Substitutions in a minibinder against Rhizobium mannose-6-phosphate isomerase

Target, mannose-6-phosphate isomerase from Rhizobium: MLDIGDSHVVKHIVVNPGKRLSLQYHNHRSERWTAVSGHGIAEIDGTEHALQLGHTVDIPLKATHRVSCTGDKPLVFIEIQYGELLDENDIIRLSDDYNRV

Starting minibinder: MEEEEEEEDEDESRPSFSEWLREESEDFVEAIREERRENGNFTKEDLRNLIMDLEAMLYVFTRNGKADEEVIELLRKLIESLEEILREMEEEEG

Predicted structure:
Amino acid sequence: MLDIGDSHVVKHIVVNPGKRLSLQYHNHRSERWTAVSGHGIAEIDGTEHALQLGHTVDIPLKATHRVSCTGDKPLVFIEIQYGELLDENDIIRLSDDYNRV
Amino acid sequence: MEEEEEEEDEDESRPSFSEWLREESEDFVEAIREERRENGNFTKEDLRNLIMDLEAMLYVFTRNGKADEEVIELLRKLIESLEEILREMEEEEG
């Protein structure tokens, strides 16, 4: 799987109303998000992109990204990960919101 | 304290894509039909991109060899339903 060639992971992700995921980036993978329910905002390299039913966004390699649910229903999206090295430890978290106090 | 979203992002929230396909995919298709009628925000290009994304998922699942055949079938049916909507939109232009 992590050899040269096709490496893919597919996740189903739910962000509940009023919640957001931490700002992060990855050194060895890119991602594509497809919203299948709800409403949200994807922040990608500092630019906001609306996420709503059926819309997709690309997250290039090393792009910082974060997503927030903005509606009354959960934001649900499908994440496809691409890369030669798909490692769950390949996450650099930039958000410090919970440690700023 | 404030909520912790990272865990839900990364880990064991494996409400599987298969579970969503079984329980929500038909409602998703109907939501697309309604969005197309009411808002105009959902264009043919949006639908084409969505279909491409789902085809990429289907490719991943079929190559993986681990995916349940039911999941593969449900995903195919979802793609077919969306392709039907796309054909309807194309006919409306012609």
């Amino acid at each position: 799987m992590l050899d040269i060639g096709d490496s893919h992971v597919v996740k189903h992700i739910v962000v509940n109303p009023g919640k957001r995921l931490s700002l992060q980036y990855h050194n060895h993978r890119s991602e594509r998000w497809t919203a299948v329910s709800g409403h949200g905002i994807a922040e990608i390299d500092g630019t906001e992109h609306a996420l709503q039913l059926g819309h997709t966004v690309d997250i290039p390699l090393k792009a910082t990204h974060r997503v927030s649910c903005t509606g009354d229903k959960p934001l649900v999206f499908i994440e496809i990960q691409y890369g030669e090295l798909l490692d769950e430890n390949d996450i650099i978290r930039l958000s410090d919101d919970y440690n700023r106090v | 304290m404030e909520e912790e979203e990272e865990e839900e992002d990364e880990d064991e929230s494996r409400p599987s894509f298969s579970e969503w396909l079984r329980e929500e995919s038909e409602d998703f298709v109907e939501a697309i039909r309604e969005e197309r009628r009411e808002n105009g925000n959902f264009t043919k290009e949006d639908l084409r991109n969505l279909i491409m994304d789902l085809e990429a998922m289907l490719y991943v699942f079929t190559r993986n060899g681990k995916a349940d055949e039911e999941v593969i079938e449900l995903l195919r049916k979802l793609i077919e339903s969306l392709e039907e909507i796309l054909r309807e939109m194309e006919e409306e232009e012609g």

All structures and binding effects described here were computed, and none was measured.

1. The first mutant, D11G, left predicted binding essentially unchanged from the starting design, which remained the reference (the best design so far). Binder Asp11, in the N-terminal loop, had sat near the like charge of target Glu88. Glycine removed that pairing and only grazed target Asn16, while a shift in pose brought binder Pro15 against target His12. Relieving a repulsion in a presumably flexible loop seemed to be worth little.

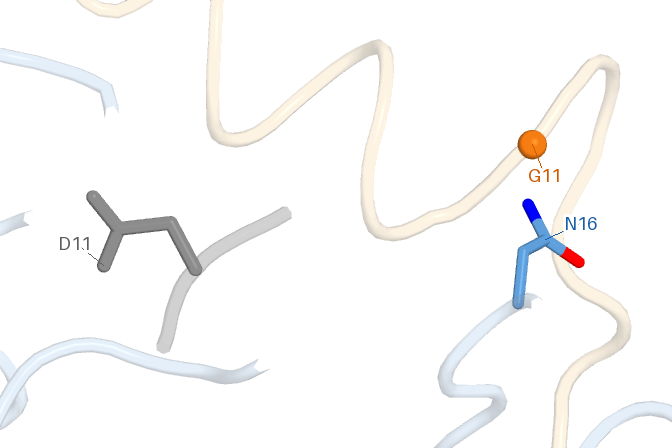
D11G near target Asn16, with the old binder laid onto the new pose, the old side chain in gray, the new residue in orange and the target in blue. Dashes in these pictures mark polar contacts in a single prediction; the text counts only contacts that most of the models share.

2. Combining A31I, F42L and F61Y reduced predicted binding. In the reference, binder Ala31 in helix 1 rested on target Leu53, binder Phe42 in the following loop lay against target Gly54 and His55, and binder Phe61 in helix 2 had no consistent partner. The mutant could not be placed reliably on the target, so the loss could not be traced to one substitution. All three were dropped.

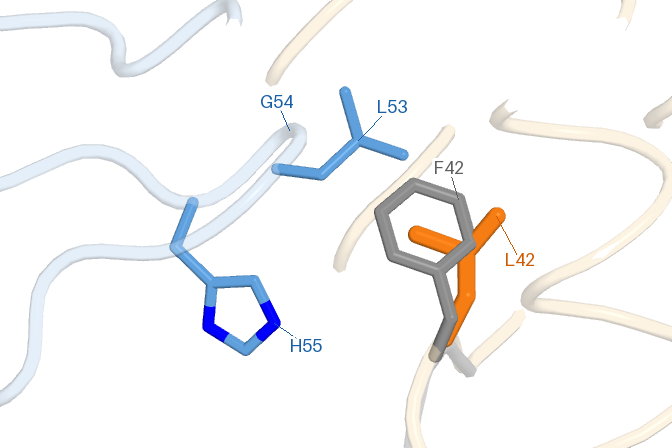
F42L with target Leu53, Gly54 and His55, the mutant laid onto the earlier design's pose.

3. With D46E, predicted binding was about the same, and the reference was kept. Binder Asp46, in helix 2, had only brushed target Gly54 and His55. Glutamate carries the same charge on a longer arm, but the mutant's pose was uncertain, so this was weak evidence that the extra length fitted.

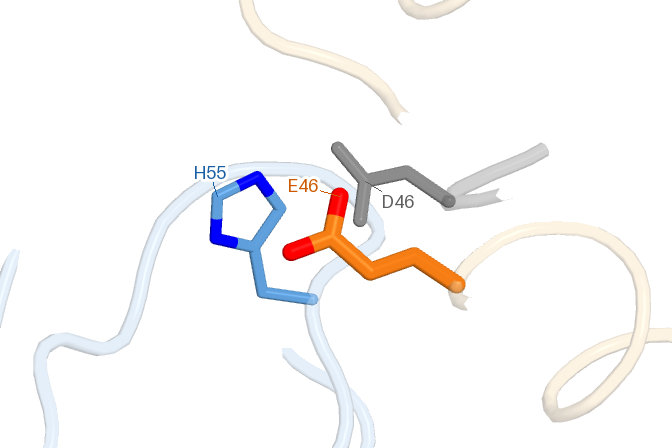
D46E beside target His55.

4. E2T, E6K and L50Y together improved predicted binding, and this mutant became the reference. Binder Leu50, in helix 2, had hardly reached target Thr34 and Gly54. Tyrosine packed against both and against target Thr56, and hydrogen-bonded to the target backbone at Ala35 and Gly54. In the binder's N-terminal loop, position 2 stayed out of contact, while Lys6 only skimmed target Arg93, where Glu6 had lain against both Arg93 and Ser22. The pose moved, setting binder Pro15 on target His12 and binder Asp46 on target Gly54, and taking binder Ala31 off target Leu53. The aromatic ring was a plausible source of the gain, though it was not tested alone.

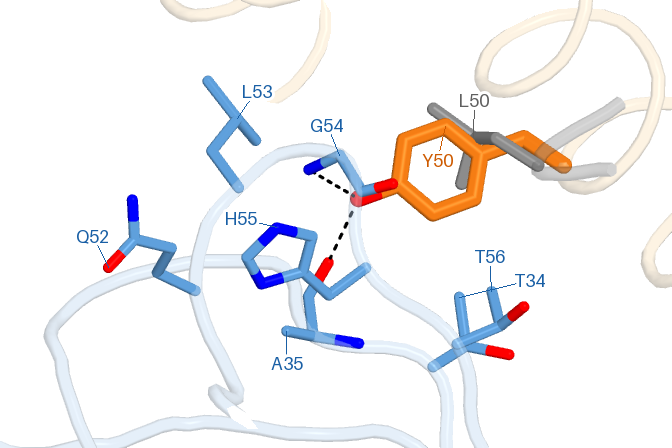
L50Y among target Thr34, Ala35 and the stretch from Gln52 to Thr56.

5. The pair N49Y and V60M was strongly disfavored by the calculation and was discarded. Both sit in binder helix 2, where Asn49 had lightly touched target Arg32 and Val60 had leaned on target His8. No dependable pose emerged for the mutant. Either larger side chain may have been a poor fit, but there were no new contacts to check this against.

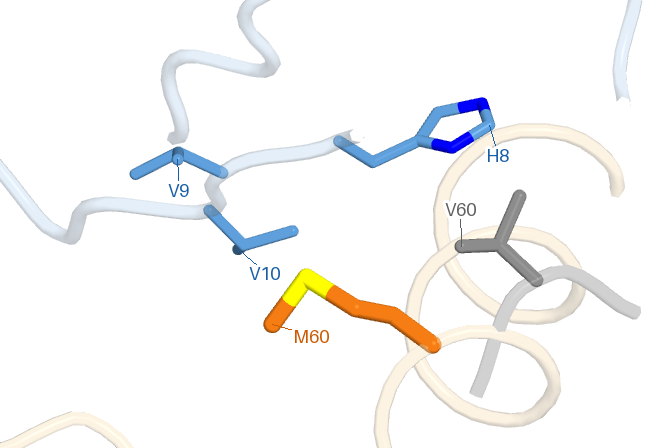
V60M with target His8, Val9 and Val10.

6. Y50F alone made predicted binding much stronger and gave a new reference. Without the hydroxyl, binder residue 50 lost its hydrogen bonds to the target backbone and left target Gly54 and Thr56, lying instead against target Thr34 and Ile78. As the binder resettled, its Ala31 returned to target Leu53, its Asn41 made a backbone hydrogen bond to target His55, and its Asp46 moved from target Gly54 to His55. A salt bridge from binder Asp9 to target Arg93 disappeared, as did the packing of binder Phe42 on target Leu53. The likely reading is that a purely nonpolar ring suited the surface around Ile78 and let the binder sit better overall.

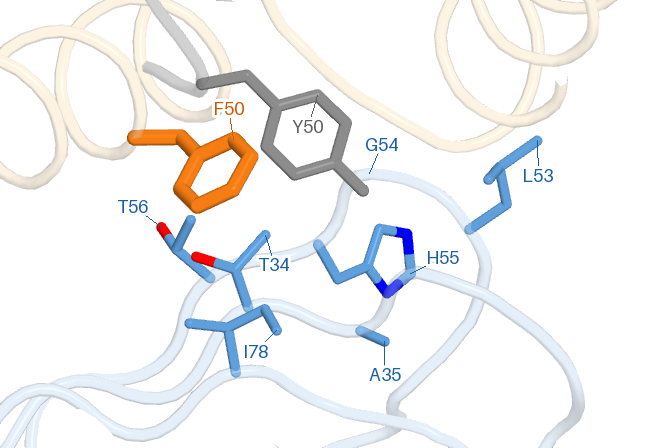
Y50F with target Thr34, Ala35, Leu53 to Thr56, and Ile78.

7. Adding S13I and E19H was predicted to be helpful, and both were carried into the new reference. Binder Ser13, in the N-terminal loop, had made no lasting contact, whereas isoleucine just reached target Val14 and Asn16. Binder position 19, in helix 1, had no steady partner before or after. The pose shifted, but such light contacts did not explain the gain, and neither substitution could be credited separately.

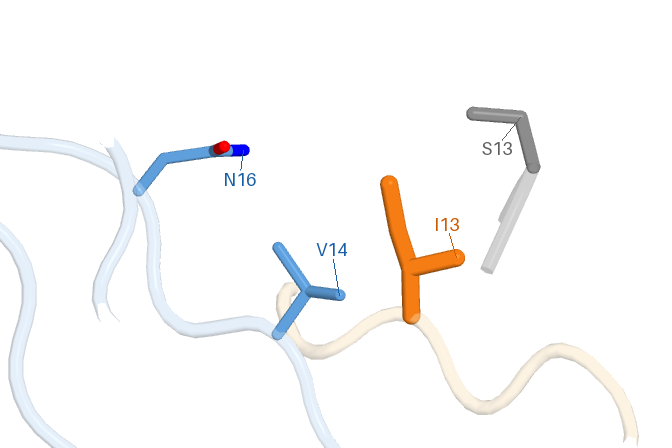
S13I near target Val14 and Asn16, with the old binder laid onto the new pose.

8. The reversal F50Y sharply reduced predicted binding, so Phe50 stayed. Tyrosine again left target Ile78, packed on target Thr34, Gly54 and Thr56, and hydrogen-bonded to the backbone of Ala35 and Gly54. In the altered pose, binder Pro15 and Asp53 gained hydrogen bonds to target His12 and Thr34 respectively, and binder Met57 met target Ile78. However, binder Ala31 lost target Leu53, and binder Asn41 and Asp46 lost their hold on target His55. This mirrored mutant 6 and suggested that the hydroxyl was satisfied at the price of a poorer overall fit. New hydrogen bonds need not be a net gain, since polar groups must give up water to form them.

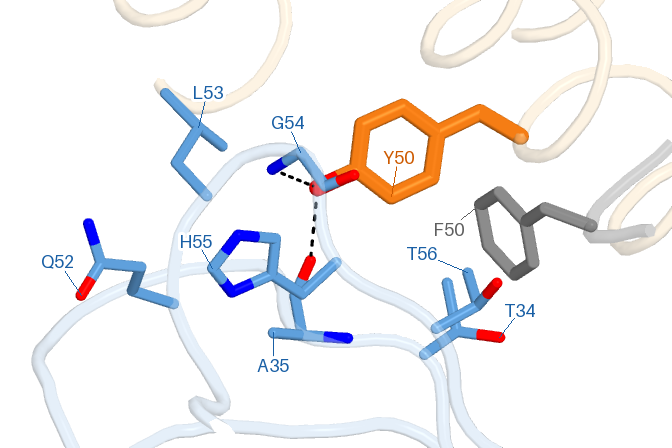
F50Y with target Thr34, Ala35 and Gln52 to Thr56.

9. N49R, Y59R and E80R were together predicted to be harmless but no help, and the reference stood. By now binder Asn49 packed on target Arg32 and Thr56, with a backbone hydrogen bond to the former and a hydrogen bond to the latter. Arginine kept the packing, bonded to the Thr56 backbone and formed a salt bridge with target Asp58. Nearby, binder Asp46 traded a hydrogen bond to target Thr56 for a backbone bond and packing there. Binder positions 59 in helix 2 and 80 in helix 3 remained without steady contacts. One set of polar interactions appeared to have replaced another of similar value.

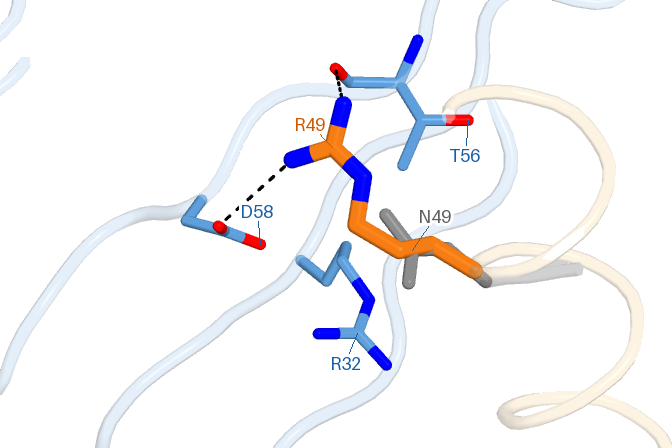
N49R with target Arg32, Thr56 and Asp58.

10. The mutant carrying A31D, M52Y and A56D had weaker predicted binding and was set aside. Binder Asp31 still lay on target Leu53, now pressing a charge against a hydrophobic side chain. In binder helix 2, Tyr52 stayed at the fringe of target Arg32 and Tyr82, as methionine had. Binder Asp56 packed on and hydrogen-bonded to target His8, whereas alanine had brushed target Ile80 and Tyr82. The pose moved, and binder Asn49 lost its backbone hydrogen bond to target Arg32. That loss or the cost of partly burying new carboxylates might have been responsible.

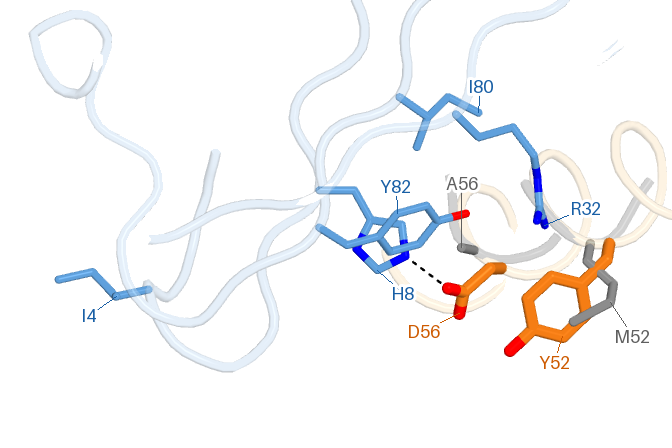
A56D and M52Y with target Ile4, His8, Arg32, Ile80 and Tyr82.

11. D53E on its own was predicted to be very harmful and was not kept. Binder Asp53, in helix 2, packed against target Arg32 and Ile80, with a salt bridge to Arg32 and a hydrogen bond to target Tyr82. Glutamate retained all of this and added packing on Tyr82. The loss showed up a helical turn away, where binder Asn49 gave up its hydrogen bonds to target Arg32 and Thr56 as the pose shifted. Accommodating the extra methylene probably displaced the helix, which is a good reason to inspect the neighbors of even a conservative substitution.

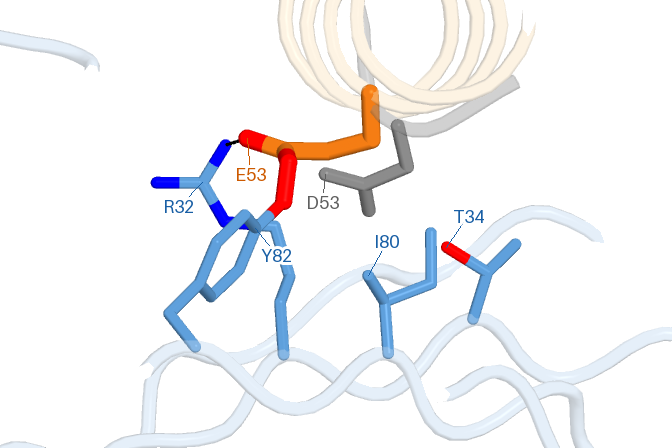
D53E with target Arg32, Thr34, Ile80 and Tyr82.

12. With P15Y and D53N, predicted binding was far weaker, and the reference was retained. Binder Pro15, in the loop before helix 1, had rested on target His12, and binder Asp53 had paired with target Arg32. Asparagine is about the size of aspartate but cannot form a salt bridge, while tyrosine adds bulk and removes proline's restraint on the backbone. Either could have mattered, and the mutant gave no trustworthy pose to distinguish them.

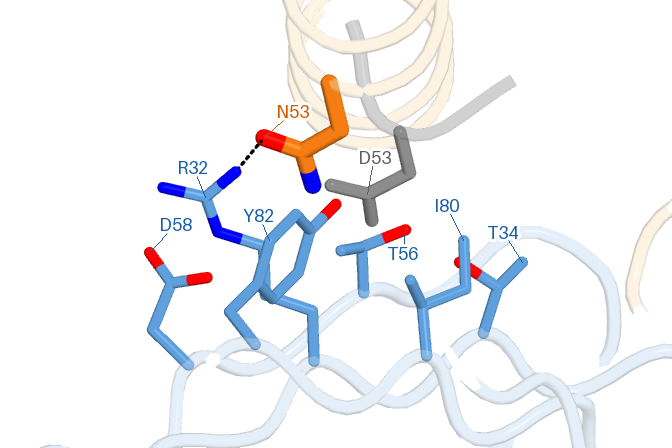
D53N with target Arg32, Thr34, Thr56, Asp58, Ile80 and Tyr82.

13. D9E combined with D53E was heavily disfavored by the calculation, and neither was adopted. Binder position 9, in the N-terminal loop, had no stable contact with either side chain. Binder Glu53 kept the salt bridge to target Arg32 and the packing on Arg32 and Ile80, but lacked the hydrogen bond to target Tyr82. Binder Asn49 again lost its bonds to target Arg32 and Thr56, and binder Asp46 also lost a bond to Thr56. As in mutant 11, the longer acid seemed to disturb the surrounding polar network.

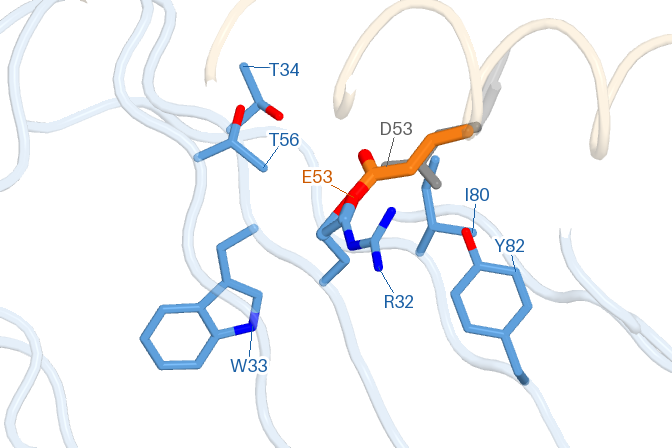
D53E with target Arg32, Trp33, Thr34, Thr56, Ile80 and Tyr82.

14. D11G with V60I made no appreciable difference to predicted binding, so the reference stayed. Binder Asp11 had no regular partner in this background, and glycine only grazed target Lys11. Binder Val60 had been in marginal contact with target Asp6, while isoleucine packed on target His8 in a shifted pose. That added packing brought no evident benefit.

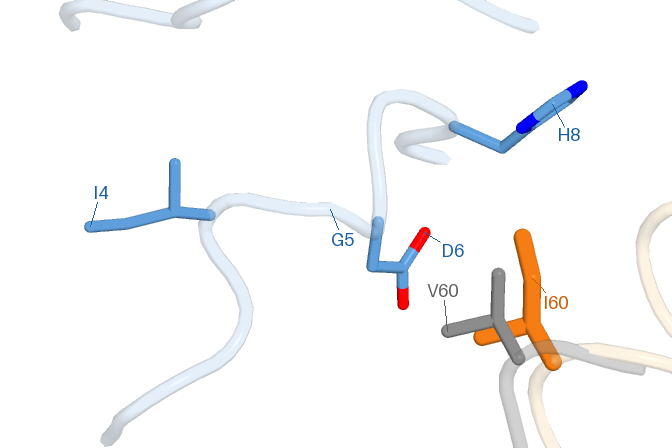
V60I with target Ile4, Gly5, Asp6 and His8.

15. After E7Q, I13V and V60T, predicted binding was effectively unchanged, and none was carried forward. Binder residue 7 lost its packing on target Leu21, and binder residue 13 lost its light touch on target Val14 and Asn16. Binder Thr60 hydrogen-bonded to target His8, replacing valine's glancing contact with Asp6. Unless the effects canceled, these loop contacts contributed little, which also cautions against attributing the gain in mutant 7 to the contacts of Ile13.

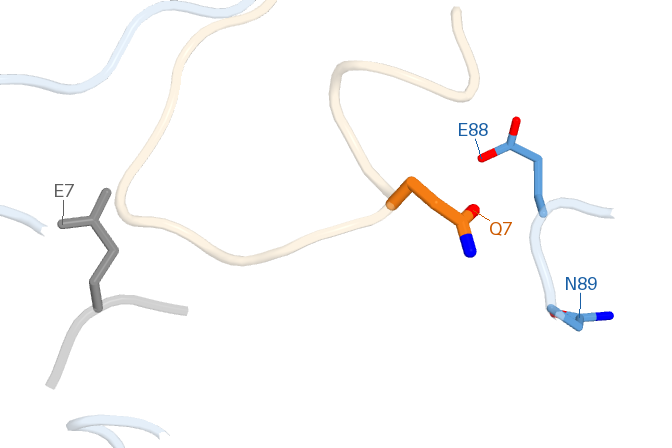
E7Q with target Glu88 and Asn89, the old binder laid onto the new pose.

16. W20F, D46Q and N49Q together greatly reduced predicted binding and were rejected. In binder helix 1, Phe20 covered the same target residues as tryptophan, namely His12, Val36 and Ile78. Binder Gln46 still packed on target His55 but lost Gly54 and the hydrogen bonds to Thr56. Binder Gln49 barely reached target Arg32 and Thr56, to which asparagine had been bonded. The shifted pose added a hydrogen bond from binder Glu24 to target His12. Disruption around Thr56 was the most visible explanation, although the smaller ring at position 20 may also have contributed.

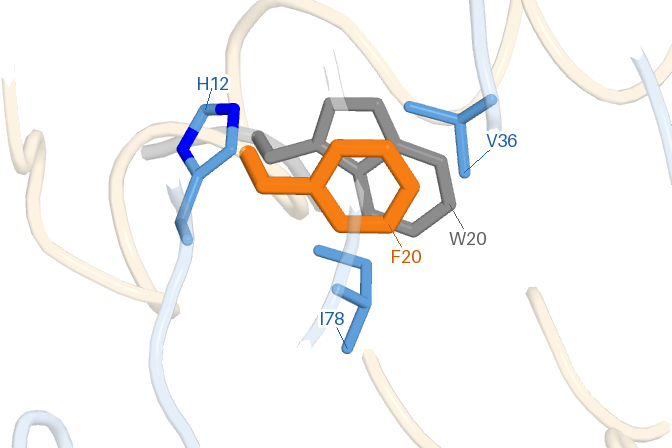
W20F with target His12, Val36 and Ile78.

17. N64K was neutral in the calculation and did not replace the reference. Binder Asn64, in helix 2, had scarcely touched target Asp6. Lysine formed a salt bridge with it and packed on target Gly5, with some movement of the pose. A salt bridge at the edge of an interface competes with water and restricts a flexible side chain, which may be why this one added nothing.

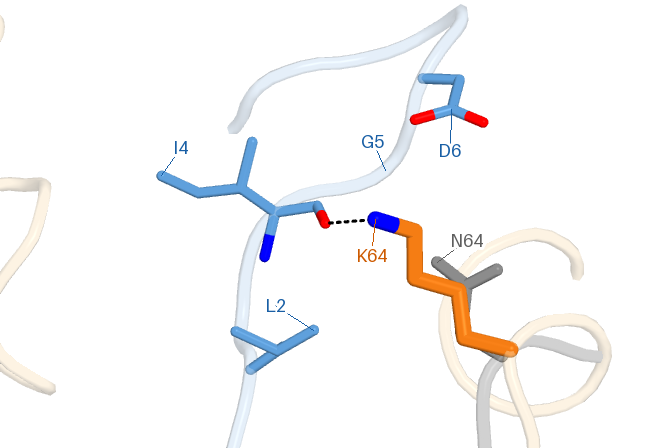
N64K with target Leu2, Ile4, Gly5 and Asp6.

The best design overall was mutant 7, which differed from the start by E2T, E6K, S13I, E19H and L50F. Its predicted binding was far stronger than that of the starting design, and its interface was modeled with confidence.

Final minibinder: MTEEEKEEDEDEIRPSFSHWLREESEDFVEAIREERRENGNFTKEDLRNFIMDLEAMLYVFTRNGKADEEVIELLRKLIESLEEILREMEEEEG

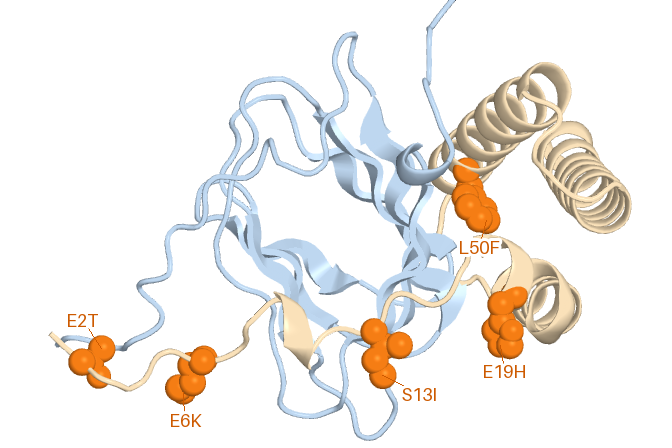
The whole final complex, with the target in pale blue, the binder in pale orange and the side chains that differ from the start as orange spheres.

For this target, the predictions favored hydrophobic packing beside a closely fitted polar network. The clearest nonpolar preference was for phenylalanine at binder position 50, against target Thr34 and Ile78. Around it, binder Phe17, Trp20 and Met57 covered target Val9, Val10, His12, Val36, Ile78 and Ile80, while binder Phe28, Ala31 and Ile32 gathered on target Leu53. Binder Pro15 and Phe42 added packing on target His12 and Gly54 respectively. None of these surrounding positions was varied alone, so the case for nonpolar side chains there rested mainly on the modeled structure.

On the polar side, the calculations favored short side chains along binder helix 2: Asp53 facing target Arg32 and Tyr82, and Asp46 and Asn49 bonded to target Thr56, although arginine was tolerated at position 49. They argued most clearly against tyrosine in place of Phe50 and glutamate in place of Asp53. Aspartate at 31 or 56, asparagine at 53 and glutamine at 46 or 49 were also suspect, though only as members of disfavored combinations. Extra salt bridges to target Asp6 or Asp58 brought no predicted gain, so the predictions favored preserving the central fit over adding contacts around it.